The target is a GIY-YIG domain-containing protein from Flavobacterium.

Target sequence: MNYKEIIKETQGSLAKLSQQLNDIEIEIADTFEINSSNFNDVLNSHKKNIFKFPLIYTIEITDSSILRDFVEKYQNRPQGLKTSKFNYRDKEVPVQNTLYVGSTMKNFYGRLKQHLGLTGKSVYSMHLLRWDKQMTYTVKVKVYEIKNIKDHEVIITQNIVEAIEQQIWDKLQPIFGKKSGQL

Starting minibinder sequence: SLLNEDEKEQIRKDIRDIAAEIEEIMQTSSPENEDAMMELDLLIDELMPNLRALRRGEPPPKF

Predicted complex (target, then binder):
């Protein structure tokens, strides 16, 4: 095996990946708000949307004035809860109101239910209802479809989705969750 | 291995917890319950990266 040829072939693959971005469009497919008292009821009404995958989604708190109290409740969460990584230092109050940036290849509403604390106790997510002590707040959810503008039936590769998600994560600096593709 | 023994044990516990949740849903829901079946699908998808992480000695790609 010629390792110099392996490096050269890898450079070619990255160049092809870069060219594929010229054909990519990111389009908002849905935007909606959910009050914490109504998480389950609102999600049932949104089960009617049929998304074309892959998706990137963002979840944010609409009122940044409550972030101190919100983070304090998180800090007092039950032991052993499988929450996503908290990206701020202990007792630091976030300056950004984005809670999470994620992506999914299927079942967006199921993943959102996990984040809201309605299902999936054994899965790492935000688990909001499991620690928010019934605090009243509103989250805003944005769902983005990632499409090939030349052929909407072309499957977008995971590497492209992760690259786009990483850029959005860097811009929004979410309170929870690892940057995609990081260990 | 990039995982210490505490991290490996946490991954084993995560696997056991996911498996237990899958079993509970299978015992309490019929195949006609579409929400429960979609929930199972997400849990199954979570199980495999954790198994691979333990086998390879690397953190899972998630959370």

All structures and binding effects described here are predicted by computation, and none has been measured.

The first variant combines D14V and F63A, and it ranks lower than the starting design. In the binder's first helix, Asp14 forms a salt bridge with target Lys82 and both hydrogen-bonds to and rests against target Tyr124. Valine has neither charge nor a polar side chain, and only grazes these partners. At the binder's C-terminus, alanine gives up the contact that Phe63 makes with the same tyrosine. Either loss could explain the decline, and the starting design remains the running best.

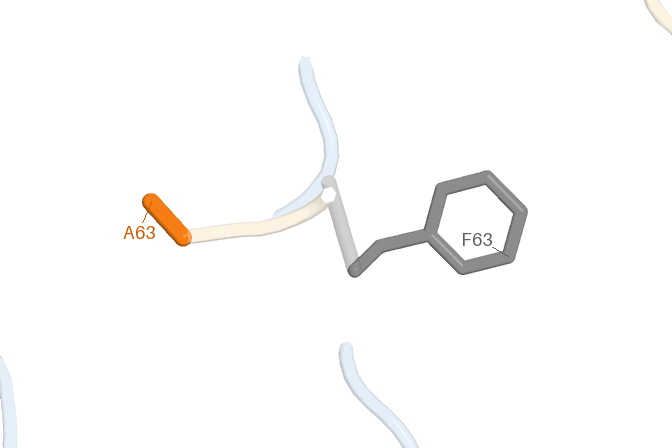
F63A, with the old binder laid onto the new pose and no target residue near enough to draw; close-ups show the old side chain in gray, the new in orange and target residues in blue. In every panel, a dashed line is a polar contact in that particular model; the text follows the consensus of the predictions, so the two can differ.

L43Y with F63H underperforms by a wide margin in silico. In the binder's second helix, the larger Tyr43 reaches target Gly120 and Val123, whereas leucine sits at the fringe of the interface. His63, however, only brushes target Tyr124 and its surroundings. The first helix also loses contacts with target Tyr124, Lys82 and the Gly120 backbone, which suggests that a local gain comes at the cost of the wider fit.

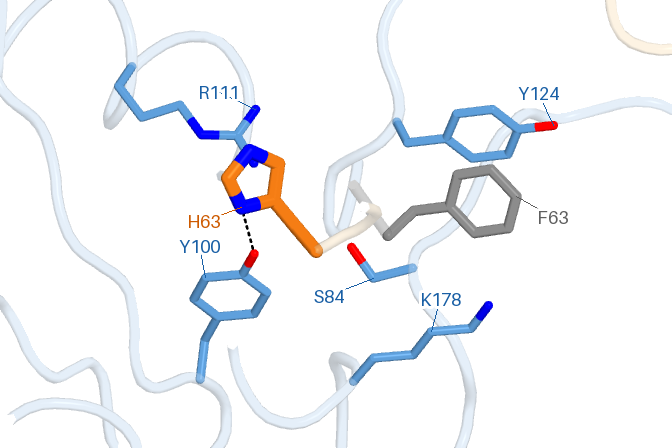
F63H, with target Ser84, Tyr100, Arg111, Tyr124 and Lys178.

The pair E39Y and K62F is predicted to be very harmful. In the running best, binder Glu39 lies against target Thr119 from the second helix, and Lys62 in the tail lightly touches target Lys178. Both flexible, charged side chains become bulky rings. The variant cannot be placed on the target with confidence, so there are no reliable new contacts to show which ring is the problem.

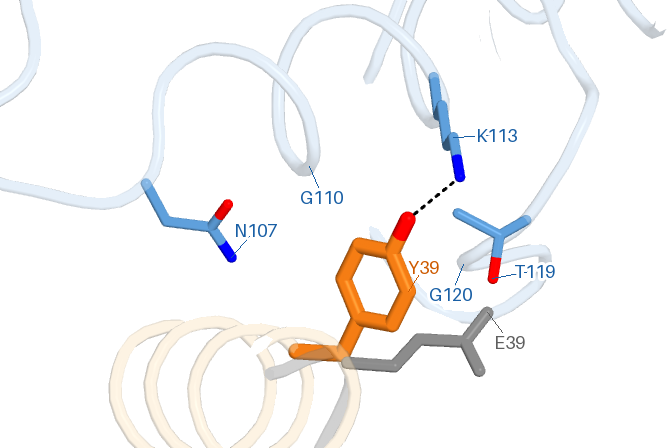
E39Y, with target Asn107, Gly110, Lys113, Thr119 and Gly120.

Introducing L42E and E46Q into the second helix gives a variant that ranks far lower, again without a dependable binding pose. Binder Leu42 normally sits against target Asn107 and Gly110, and Glu46 against target Val123. Glycine leaves room for a nonpolar side chain to approach the backbone closely. Putting a carboxylate there would plausibly carry a cost for shedding water, though the effect of Gln46 cannot be separated out.

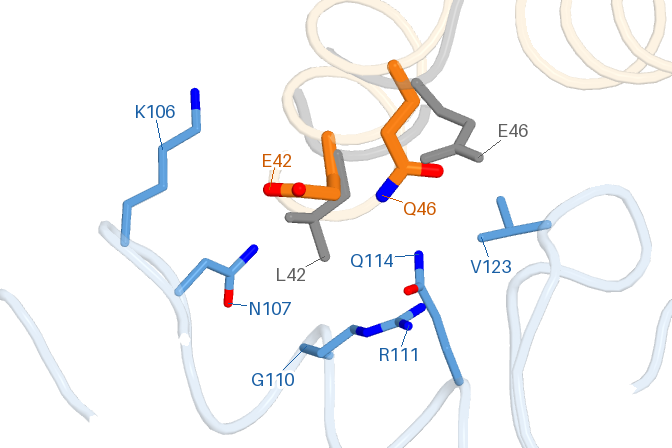
L42E and E46Q, with the variant laid onto the earlier design's pose, near target Lys106, Asn107, Gly110, Arg111, Gln114 and Val123.

L42N together with F63L also ranks far below the running best. Binder Asn42 hydrogen-bonds to target Asn107, and Glu39 gains a bond to the target's Gly120 backbone, but the snug contact of leucine with Asn107 and Gly110 is gone. Leu63 only skims target Tyr124. New hydrogen bonds apparently do not repay the lost packing, perhaps because polar groups must give up bonds to water to form them.

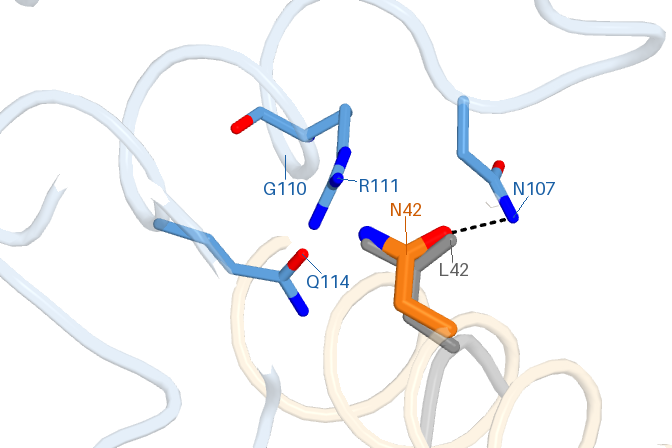
L42N, with target Asn107, Gly110, Arg111 and Gln114.

The next variant carries L42I and F63H, and it underperforms heavily in silico. Binder Ile42 still meets target Asn107 and Gly110, and His63 still lies against target Tyr124. The losses appear elsewhere: binder Asp14 lets go of Tyr124, and Asp41 loses its salt bridge with target Lys106. Isoleucine branches closer to the backbone than leucine and may shift the helix, but F63H has already appeared in another poor variant and could equally be responsible.

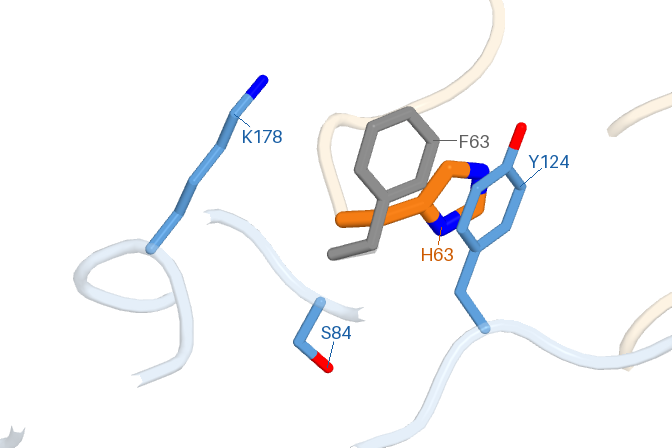
F63H, with target Ser84, Tyr124 and Lys178.

With I44F and F63Q, the design ranks higher, and this variant becomes the running best. Position 44 in the binder's second helix has no lasting contact with the target as either residue. Gln63 keeps the contact with target Tyr124, so an aromatic ring is not required there. Phe44 might stabilize the binder itself, or glutamine might suit an exposed chain end, but the contacts do not explain the gain.

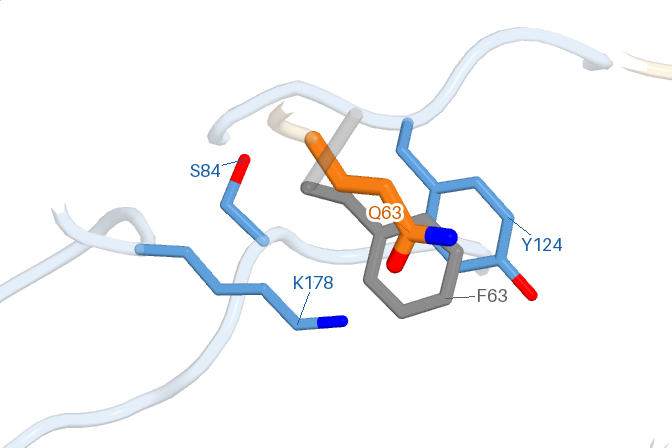
F63Q, with target Ser84, Tyr124 and Lys178.

Adding E32L and E46V is predicted to be helpful, and both are carried forward. Position 32, in the loop between the binder's helices, stays clear of the target. Val46 takes over the contact with target Val123, giving that nonpolar side chain a nonpolar partner, which may suit it better than glutamate. The backbone of binder Gln63 also gains hydrogen bonds to target Tyr100 and Arg111. Neither mutation is tested alone, so the credit belongs to the pair.

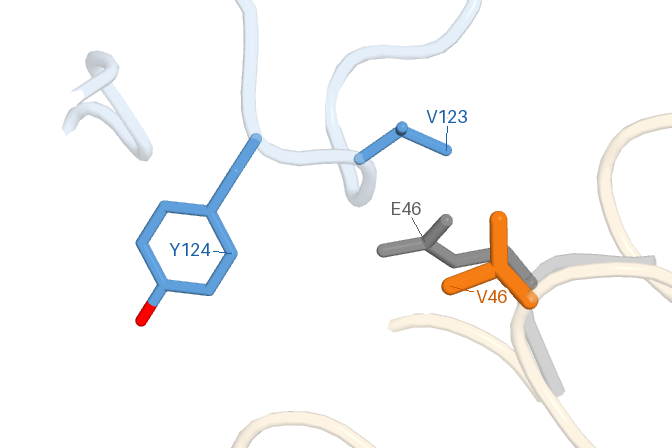
E46V, with target Val123 and Tyr124.

A variant with I18R and E39G ranks much lower than this new running best. In the binder's first helix, Ile18 now makes only glancing contact with target Ser122, while Arg18 presses against it and hydrogen-bonds to its backbone. Gly39 loses the contact with target Thr119, and Val46 comes away from target Val123. Despite new contacts from binder Asp35, Met38 and Asp41, the likely costs are a helix loosened by glycine and a bulky positive residue beside a lysine-rich surface.

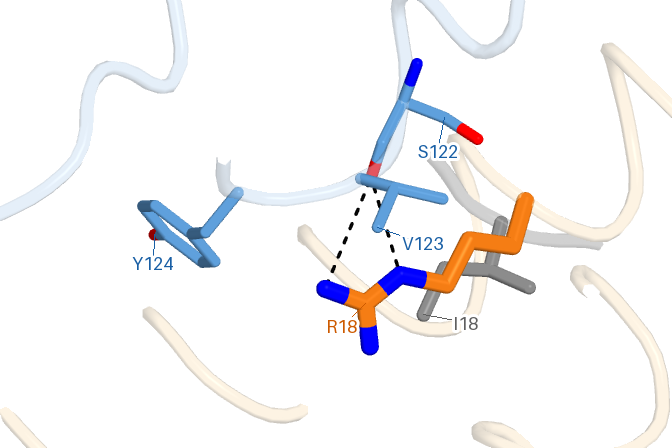
I18R, with target Ser122, Val123 and Tyr124.

I18L paired with P59T is predicted to be harmless but no improvement, so the running best stays as it is. Binder Leu18 settles more closely against target Ser122, and the backbone of Asp17 gains a hydrogen bond to that serine. In the tail, threonine loses the contact that Pro59 makes with target Leu183. The gains and the loss may cancel, or each may matter little.

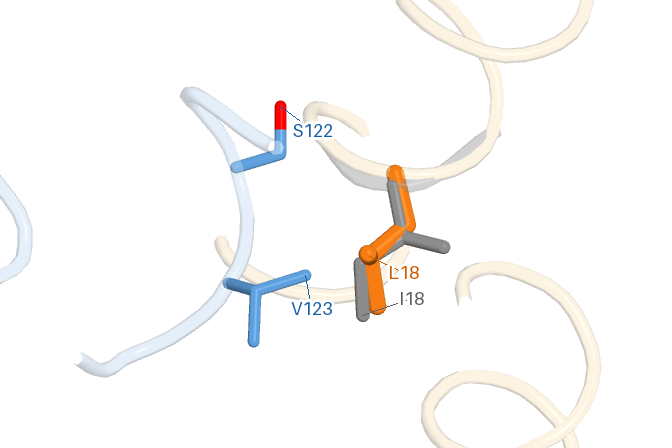
I18L, with target Ser122 and Val123.

Q10N and K62I together underperform in silico. In the running best, Gln10 of the first helix hydrogen-bonds to target Tyr124, a contact that the shorter asparagine does not hold. Binder Lys62 is by now closely engaged: it lies along target Tyr100, Lys178 and Ser180, hydrogen-bonds to the backbone of Val101 and Lys178, and forms a salt bridge with Glu165. Isoleucine, lacking the reach and the amino group, retains only packing against Lys178. Binder Pro59 and Gln63 also lose contacts, suggesting that the lysine helps anchor the tail.

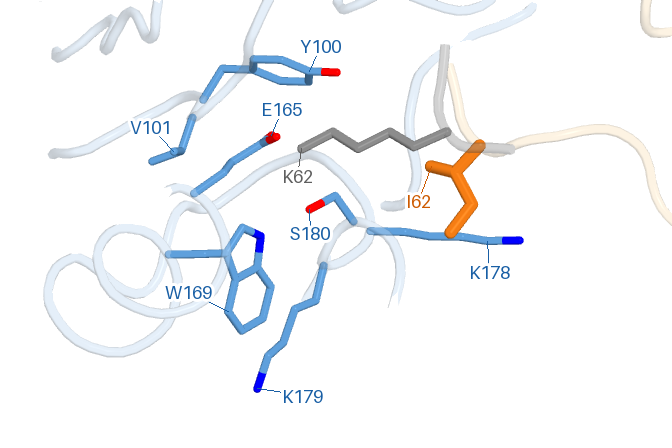
K62I, with target Tyr100, Val101, Glu165, Trp169, Lys178, Lys179 and Ser180.

Replacing prolines through P49A and P60V outperforms the running best in silico, and both mutations are kept. Neither proline has a persistent target contact. Ala49 remains away from the target, Val60 just brushes target Lys178, and binder Gln63 actually loses its contacts with target Tyr100 and Tyr124. The interface therefore offers no clear explanation. One possibility is that alanine restores a backbone hydrogen bond within the second helix that proline cannot donate.

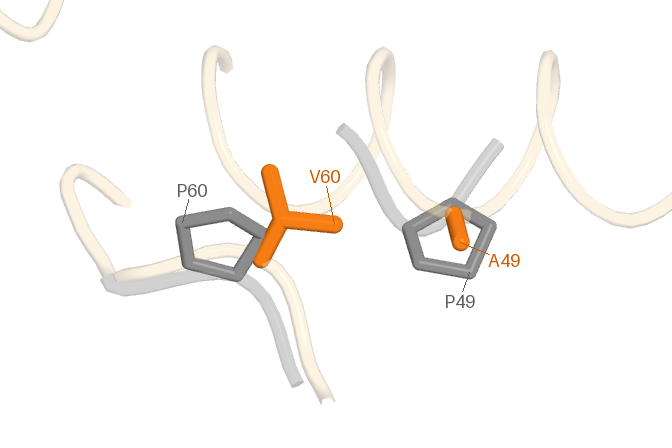
P60V and P49A, with no target residue near enough to draw.

The combination of D17W and K62Q is predicted to do severe harm. In the first helix, Trp17 still lies against target Lys82 but cannot form the salt bridge that aspartate does. Gln62, like isoleucine before it, keeps only packing against target Lys178, losing the backbone hydrogen bonds and the salt bridge with Glu165. Binder Asp14 also slips off target Tyr124. Removing charge pairs at separate sites is a plausible cause, although their shares are unknown.

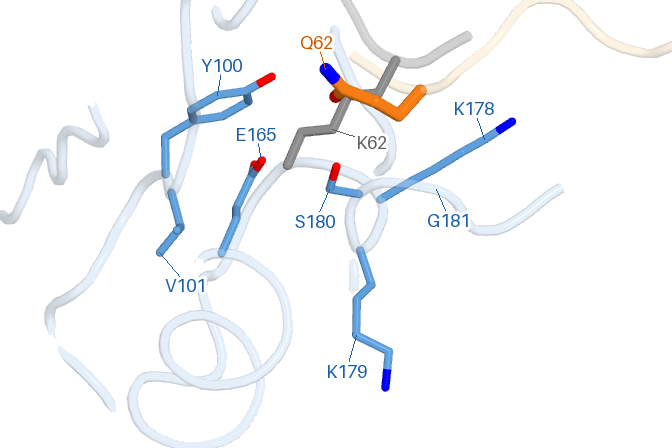
K62Q, with target Tyr100, Val101, Glu165, Lys178, Lys179 and Ser180.

Making L43W and D45A in the second helix sends the design far down the ranking. Binder Leu43 has only slight contact with target Ser122 and Val123, while Asp45 forms a salt bridge with target Lys106. Alanine cannot keep that bridge, and tryptophan may be too large for the site, as tyrosine may have been earlier. The variant's pose is too uncertain to distinguish these explanations.

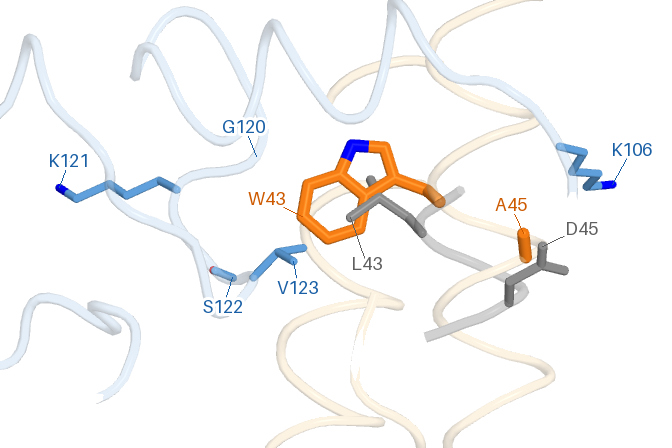
L43W and D45A, with target Lys106, Gly120, Lys121, Ser122 and Val123.

E21D with L42S likewise ranks far lower. From the first helix, binder Glu21 hydrogen-bonds to the backbone of target Gly120, Lys121 and Ser122 and to the serine side chain. The shorter Asp21 keeps most of this and adds a salt bridge with Lys121, but loses Gly120. Ser42 stays against target Gly110 and bonds to the Arg111 backbone, but leaves Asn107. Other contacts form, yet binder Asp14 separates from target Tyr124 and Asp17 no longer rests against Lys82, suggesting that the shorter side chains change how the helices sit.

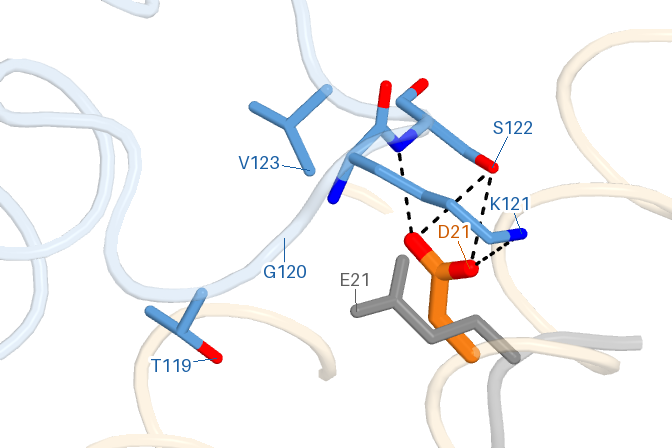
E21D, with target Thr119, Gly120, Lys121, Ser122 and Val123.

D17E and M38E leave the ranking essentially unchanged and are not adopted. Binder Glu17 preserves the salt bridge with target Lys82, though not the close packing. In the second helix, Glu38 keeps the contacts of methionine with target Asn107, reaches Gly110 and adds salt bridges with Lys48 and Lys113. These bring no net predicted benefit, perhaps because exposed charge pairs compete with water.

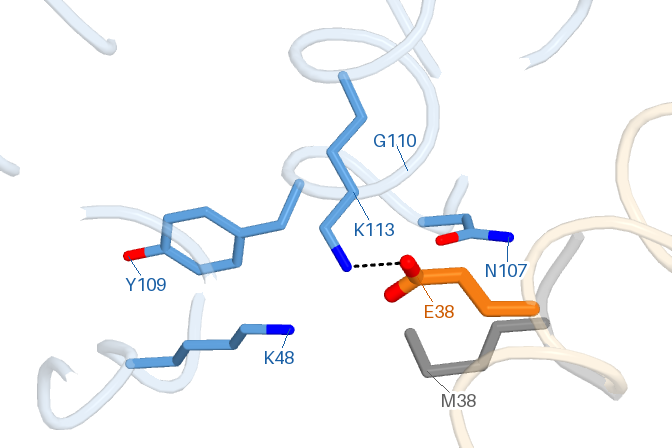
M38E, with target Lys48, Asn107, Tyr109, Gly110 and Lys113.

The best design overall carries E32L, I44F, E46V, P49A, P60V and F63Q. It ranks far higher than the starting design, and its interface is predicted with confidence.

Final sequence: SLLNEDEKEQIRKDIRDIAAEIEEIMQTSSPLNEDAMMELDLLFDVLMANLRALRRGEPVPKQ

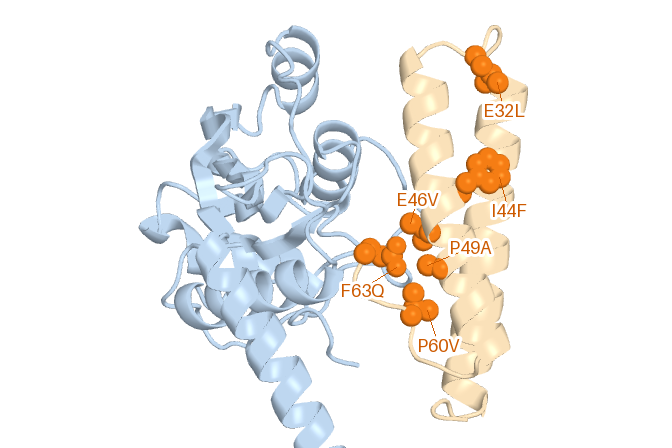
The final complex, with the target in pale blue, the binder in pale orange and side chains that differ from the start as orange spheres.

For this target, the predictions favor acidic side chains facing its lysines: binder Asp14 and Asp17 at Lys82, Glu24 at Lys121, and Asp41 and Asp45 at Lys106. Glutamate appears acceptable at position 17. Binder Gln10 and Asp14 supply hydrogen bonds to target Tyr124, while Glu21 has the length to engage the target backbone from Gly120 to Ser122. Among the second helix's packing contacts, the predictions favor Leu42 against target Asn107 and Gly110, Glu39 against Thr119, and a small nonpolar Val46 against Val123. In the tail, they favor the long, positive Lys62, which reaches target Glu165 and nearby backbone, followed by Gln63.

Mutations are tested in pairs, so the warnings about single positions are inferences. The predictions argue against replacing binder Leu42 or Lys62, shortening Glu21, removing the charges at 14, 17 and 45, or introducing large rings at 39 or 43, glycine at 39 or arginine at 18. Extra hydrogen bonds and salt bridges do not reliably raise the ranking. The variants predicted to be helpful preserve the main polar anchors, and each changes at least one residue away from the interface.